# Mutating a minibinder against the UPF0102 protein DBY24_06620

The binder covers a patch of the Bacteroidales UPF0102 protein DBY24_06620 where a helix, bearing both aromatic and charged side chains, lies beside a strand and a proline-containing loop.

Target: MAKHNLLGVRGEEAAARFLMFRDYSILEQNWRVGHLEVDIIAQKRGLLIFVEVKTLADTNVILPEEHVDEEKREHLIKAAEAYLKIKNLDQQVRFDIISVTGSEPPYEIRHIENAFEVPPTFVGR

Starting binder, 76 residues: MSMEEAREVVEKAKAKSPDFDDVVRIVPKGDFVDGTKLYFKDGQRIAETRILDKEGNALIKHIEPISKEEWEEILQ

Predicted starting complex, target first:
Amino acid sequence: MAKHNLLGVRGEEAAARFLMFRDYSILEQNWRVGHLEVDIIAQKRGLLIFVEVKTLADTNVILPEEHVDEEKREHLIKAAEAYLKIKNLDQQVRFDIISVTGSEPPYEIRHIENAFEVPPTFVGR
Amino acid sequence: MSMEEAREVVEKAKAKSPDFDDVVRIVPKGDFVDGTKLYFKDGQRIAETRILDKEGNALIKHIEPISKEEWEEILQ
């Protein structure tokens, strides 16, 4: 419930705006089912993209791209399976990371497309 | 906005941020403007895009390495 602080909200909004400027359609923001959560679910050319947003302050960013560990990967995979089932979808999926750096505009964006591969047991294509 | 208006926005942005000079591609998108700068850093071709509001304020800065082909496309 209280997963949004002021810094995180600004970072997620910046990430969503960036994706819209790159011709993604934003389907969901802060999507939840049970204990599963996805920051942004987007679509481009029929591909469903599940996005983890990392909000990084200027003063202590060391290893931003390594912030998605195995536990988070499993969490996102389970969330994607739930989303497909609930929405009765069978589209191909992609998992992305967007890192948002800075405490004020302009926010620096890094977009890591296909941050990890879909496991062989995943129900989607 | 028109391309003419978008060029004015980029000029406002340059006045506010001297390190955002030599913009080589301007793309208007509704009330916003994408301005792209190209440069070399550490042997890589870099595209820096800033998403600007009508006053020339940068909201987002996106920096990415690009291929030689992408670089040449932006300059065309």

The target's helix contributes Ala14, Arg17, Phe18, Met20, Phe21 and Arg22, with Asp23 just beyond it. Its loop holds Pro105 and Pro106, and its strand runs from Tyr107 to Ile109.

All structures and effects on binding here are computational predictions, not measurements. Each mutant is built on and compared with the reference, the best design so far.

## Mutant 1

Is binding better with serine in place of the binder's Leu59?

Prediction: No, it is far worse. Leu59, on the binder's fourth strand, forms a backbone hydrogen bond with the target's Tyr107. The mutant cannot be placed reliably on the target. Serine has the same backbone groups, so leucine's side chain probably helps hold the strand in position.

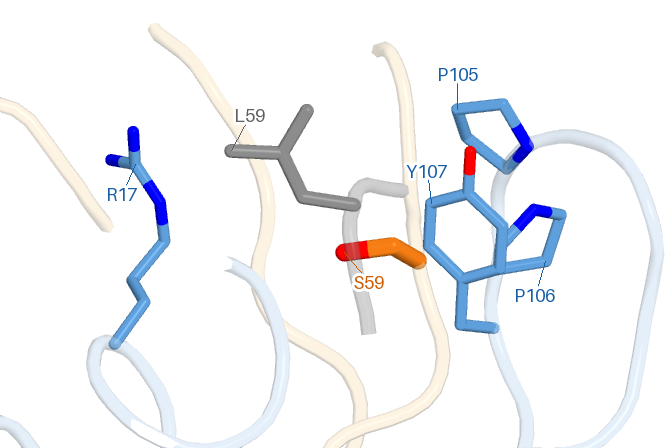
Serine (orange) in place of Leu59 (gray), overlaid on the reference pose, with the target's Arg17, Pro106 and Tyr107 in blue. Dashes in these pictures mark polar contacts in a single prediction; the description keeps to bonds found in a majority of the models.

## Mutant 2

Were the binder to carry tryptophan in place of Lys29, how would it fare?

Prediction: Likely worse than the reference. From the first strand, Lys29 lies against the target's Phe21 and hydrogen-bonds to its backbone, though near the like-charged Arg22. Tryptophan touches Met20 and Phe21 but loses that bond, and its bulky ring may fit poorly here.

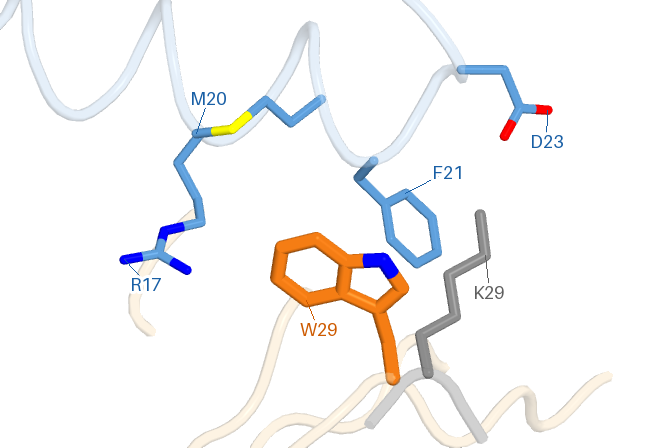
Tryptophan in place of Lys29, with the target's Met20, Phe21 and Asp23.

## Mutant 3

Are phenylalanine in place of Lys29 and tyrosine in place of Phe32 likely to strengthen binding?

Prediction: No, they probably weaken it. Both positions stay against the target's Phe21. Tyr32, on the second strand, adds a hydrogen bond to the target's Arg17, while position 29 loses its own. An aromatic ring at 29 may again be the problem, but the two effects cannot be separated.

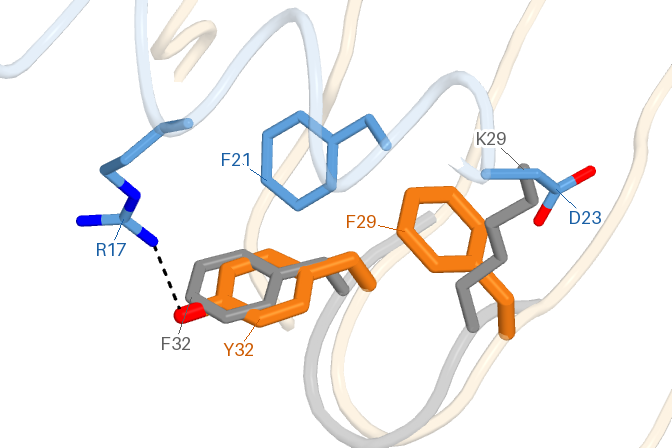
Phenylalanine in place of Lys29 and tyrosine in place of Phe32, with the target's Arg17 and Phe21.

## Mutant 4

Do isoleucine in place of Val9 and phenylalanine in place of Pro28 make a gain, a loss or neither?

Prediction: A gain. Neither original residue contacts the target steadily. Ile9, in the first helix, still does not, and Phe28, on the first strand, only grazes the target's Phe21.

Other binder residues shift: Val27 meets Phe21, Lys29 hydrogen-bonds to the backbone of Met20, and Phe32 reaches Arg17, while Asp34 loses its salt bridge to Arg22. Removing proline may let the strand settle differently, though neither mutation is tested alone. Both carry forward into the new reference.

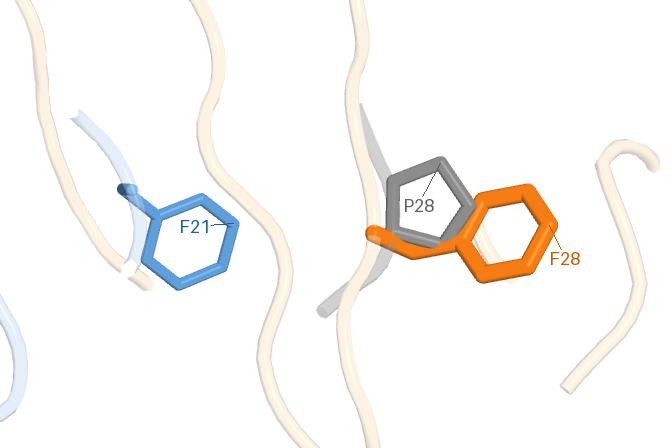
Phenylalanine in place of Pro28 beside the target's Phe21, with the earlier binder overlaid on the new pose.

## Mutant 5

What happens to binding with arginine in place of both Phe32 and Ile60?

Prediction: It gets much weaker. In the reference, Phe32 rests on the target's Arg17 and Phe21, and Ile60, on the fourth strand, on Ala14 and Ile109. No dependable pose emerges for the mutant. Positive charges probably suit neither these nonpolar surfaces nor nearby Arg17, although either mutation could be responsible.

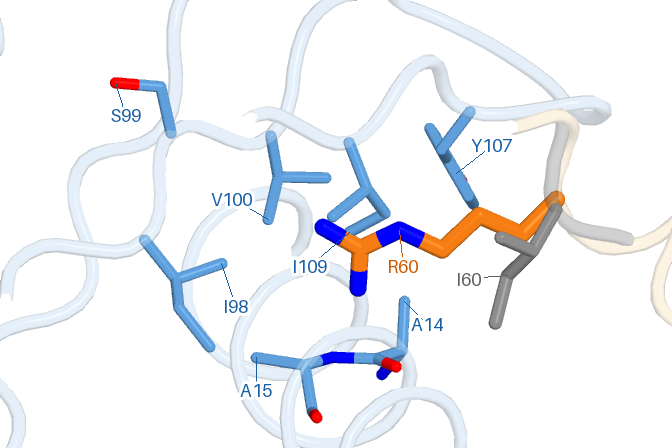
Arginine in place of Ile60, overlaid on the reference pose, with the target's Ala14, Tyr107 and Ile109.

## Mutant 6

Are methionine in place of Lys29 and valine in place of Ile60 expected to enhance or reduce affinity?

Prediction: Neither. Met29 gives up lysine's hydrogen bond to the target's Met20 and salt bridge to Asp23, but lies against Met20 and Phe21. Val60 still touches Ala14 and Ile109. The binder's Ile51 also gains contact with Phe18, and its Leu59 with Tyr107. This added packing may offset the lost polar bonds. The reference stays.

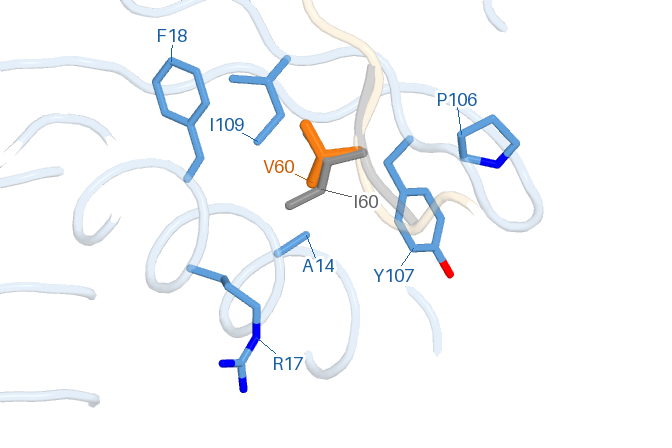
Valine in place of Ile60, with the target's Ala14, Phe18 and Ile109.

## Mutant 7

Is binding better with aspartate in place of Glu64?

Prediction: No, it is about unchanged. Glu64, on the fourth strand, forms a salt bridge with the target's Arg22. Aspartate, one carbon shorter, makes no lasting contact, which suggests that this bridge contributes little.

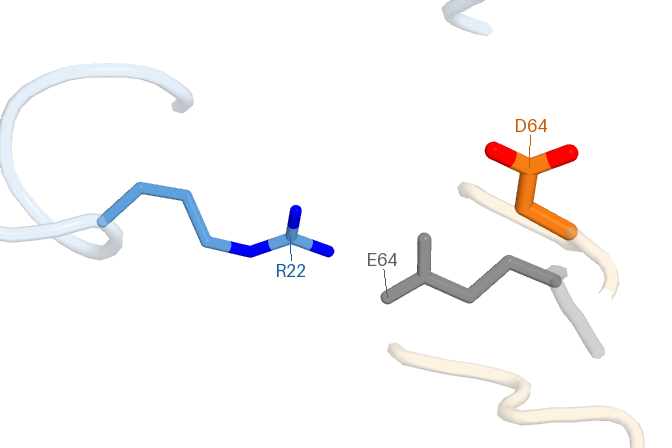
Aspartate in place of Glu64, with the target's Arg22.

## Mutant 8

Were the binder to carry aspartate in place of Leu59, how would it fare?

Prediction: Likely far worse than the reference. Leu59 pairs through its backbone with the target's Tyr107, whereas the mutant finds no convincing placement. Like serine, aspartate is small and polar, and it also favors strands poorly. Both results suggest that leucine supports the binder's structure here.

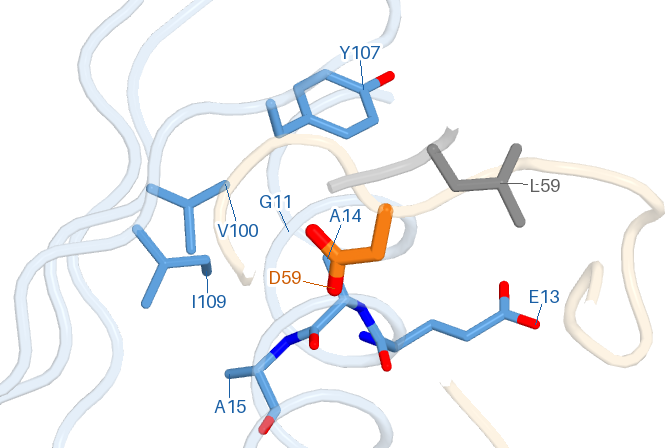
Aspartate in place of Leu59, overlaid on the reference pose, with the target's Ala14, Tyr107 and Ile109.

## Mutant 9

Are leucine in place of Phe32 and aspartate in place of His62 likely to strengthen binding?

Prediction: No, they probably weaken it greatly. Leu32 keeps the target's Phe21 but loses Arg17, as does the binder's Ile51. His62, on the fourth strand, touches the target's Phe18 and Ile109 and hydrogen-bonds to Arg22. Aspartate forms a salt bridge with Arg22 and keeps Phe18, but loses Ile109. The new charge pair apparently cannot repay the combined loss of packing.

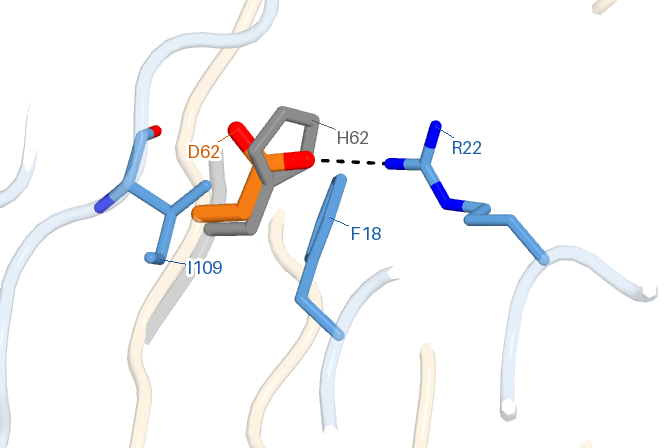
Aspartate in place of His62, with the target's Phe18, Arg22 and Ile109.

## Mutant 10

Do aspartate in place of Phe28 and threonine in place of Ala58 make a gain, a loss or neither?

Prediction: A large loss. Thr58, in a loop, touches the target's Pro106 as alanine does, while Asp28 loses the light contact with Phe21. The binder's Val27 leaves Phe21, Phe32 leaves Arg17, and Lys29's hydrogen bond returns from Met20 to Phe21, although Ile60 gains Phe21. This undoes much of mutant 4's rearrangement, pointing to position 28 without isolating it.

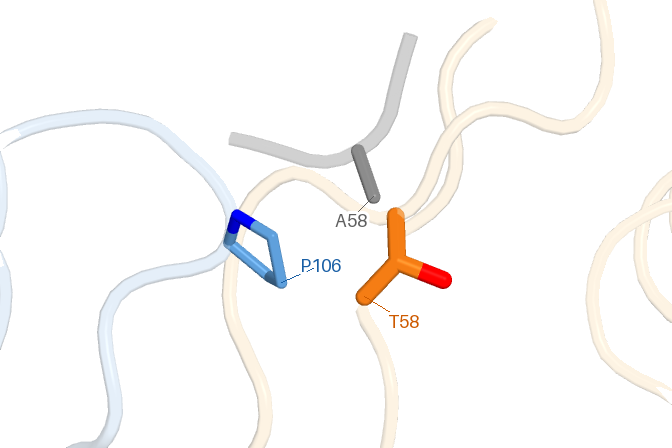
Threonine in place of Ala58, with the target's Pro106.

## Mutant 11

What happens to binding with tyrosine in place of His62?

Prediction: It gets weaker. Tyrosine keeps the contacts with the target's Phe18 and Ile109, but rests against Arg22 without histidine's hydrogen bond. The lost bond or the larger ring could explain the drop.

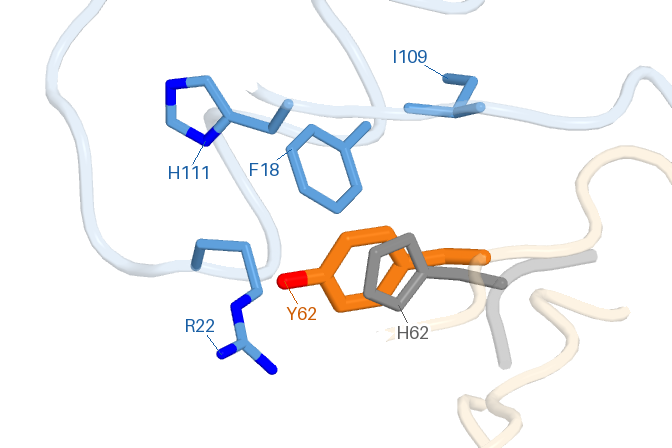
Tyrosine in place of His62, with the target's Phe18, Arg22 and Ile109.

## Mutant 12

Is isoleucine in place of Ala58 expected to enhance or reduce affinity?

Prediction: Neither. Both side chains touch the target's Pro106, and the extra bulk finds no new partner. This tolerance of a branched residue hints that threonine is the lesser problem in mutant 10.

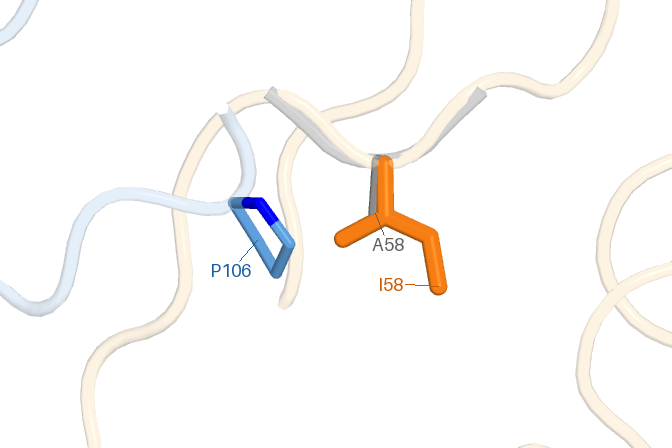
Isoleucine in place of Ala58, with the target's Pro106.

## Mutant 13

Is binding better with leucine in place of Lys29 and valine in place of Phe32?

Prediction: No, it is worse. Leu29 touches the target's Met20 and Phe21 but loses lysine's bonds to Met20 and Asp23. Val32 still reaches Arg17 and Phe21. Mutant 6 loses the same bonds without a net cost, so leucine's branching or valine's smaller surface may matter more.

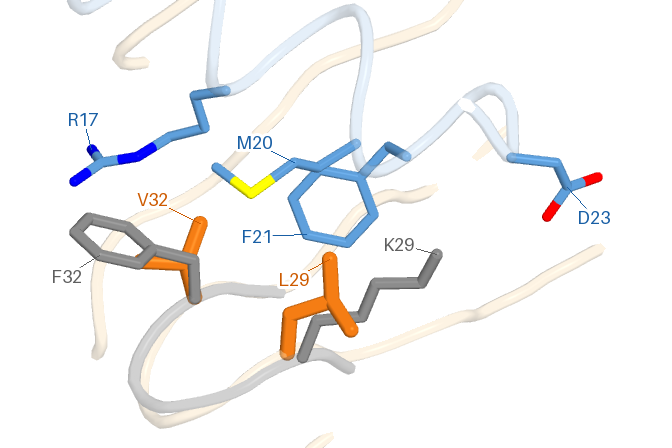
Leucine in place of Lys29 and valine in place of Phe32, with the target's Arg17, Met20, Phe21 and Asp23.

## Mutant 14

Were the binder to carry methionine in place of Lys61, how would it fare?

Prediction: Likely on par with the reference. Methionine preserves the fourth strand's backbone hydrogen bonds to the target's Tyr107 and Ile109 and adds contact with Pro106. The backbone seems to do the work here.

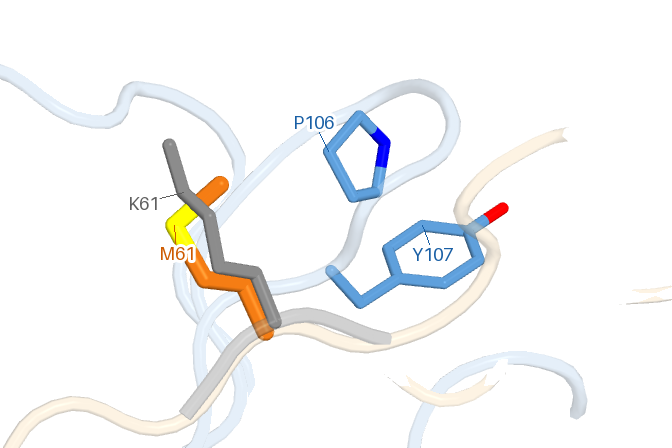
Methionine in place of Lys61, with the target's Pro106 and Tyr107.

## Mutant 15

Is glutamate in place of Asp34 likely to strengthen binding?

Prediction: Yes, likely. On the second strand, Asp34 touches the target's Phe21. Glutamate keeps that contact and forms a salt bridge with Arg22, presumably thanks to its longer reach. Arg22 also gains a hydrogen bond from the binder's Thr49 while losing its bonds to His62 and Glu64. This mutant becomes the reference.

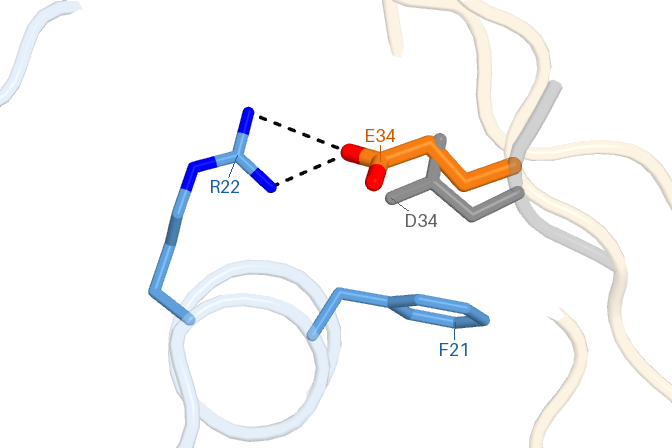
Glutamate in place of Asp34, with the target's Phe21 and Arg22.

## Mutant 16

Do leucine in place of Ile51 and valine in place of Ile60 make a gain, a loss or neither?

Prediction: A large loss. Position 51, on the third strand, still touches the target's Phe21. Val60 keeps Ala14 and Ile109 but trades Arg17 for Phe18. The binder's Phe32 also loses Arg17, while Leu59 gains it and Lys29 hydrogen-bonds to Phe21's backbone. Since mutant 6 tolerates Val60, Leu51 or the combination is suspect, but these modest shifts do not explain so large a drop.

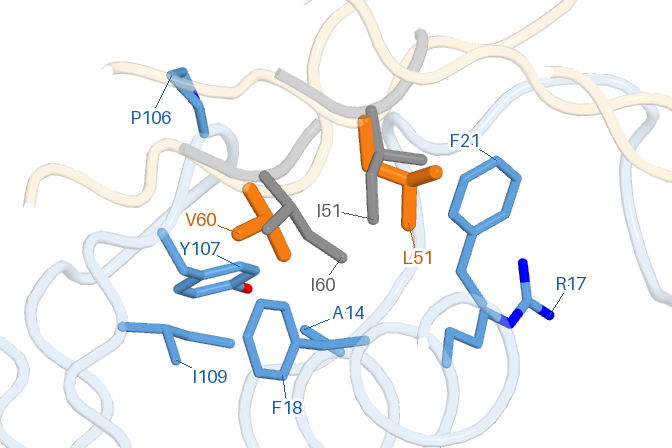
Leucine in place of Ile51 and valine in place of Ile60, with the target's Arg17, Phe18, Phe21 and Ile109.

## What this target wants

The best design is mutant 15, carrying Ile9, Phe28 and Glu34. It is predicted to bind far better than the starting binder, with a confidently modelled interface.

Final binder: MSMEEAREIVEKAKAKSPDFDDVVRIVFKGDFVEGTKLYFKDGQRIAETRILDKEGNALIKHIEPISKEEWEEILQ

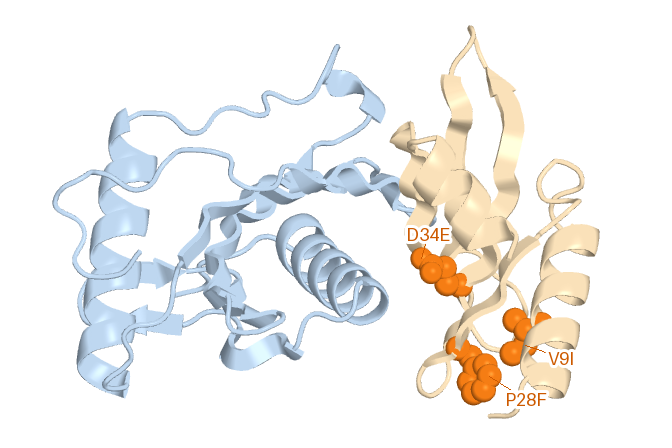
The final complex, with the target in pale blue, the binder in pale orange and the mutated side chains as orange spheres.

The predictions favor a binder strand paired with the target's Tyr107 and Ile109 through the backbones of positions 59 and 61. They favor leucine at 59, a branched nonpolar residue at 60 against the target's Ala14 and Ile109, and histidine at 62 against Phe18 and Ile109. Positions 58, 61 and 64 tolerate the single mutations tried.

Along the target's helix, they favor surrounding Phe21 with the binder's Val27, Lys29, Phe32, Glu34 and Ile51. Glu34 and Thr49 engage the target's Arg22, and Lys29 engages Met20 and Asp23, though methionine may serve at 29. Phe28, introduced with Ile9, appears to help indirectly.

They disfavor small polar residues at 59, tryptophan at 29 and tyrosine at 62. On the evidence of paired mutations only, they also argue against replacing Phe32 or Ile51 and against charges at 28, 60 or 62.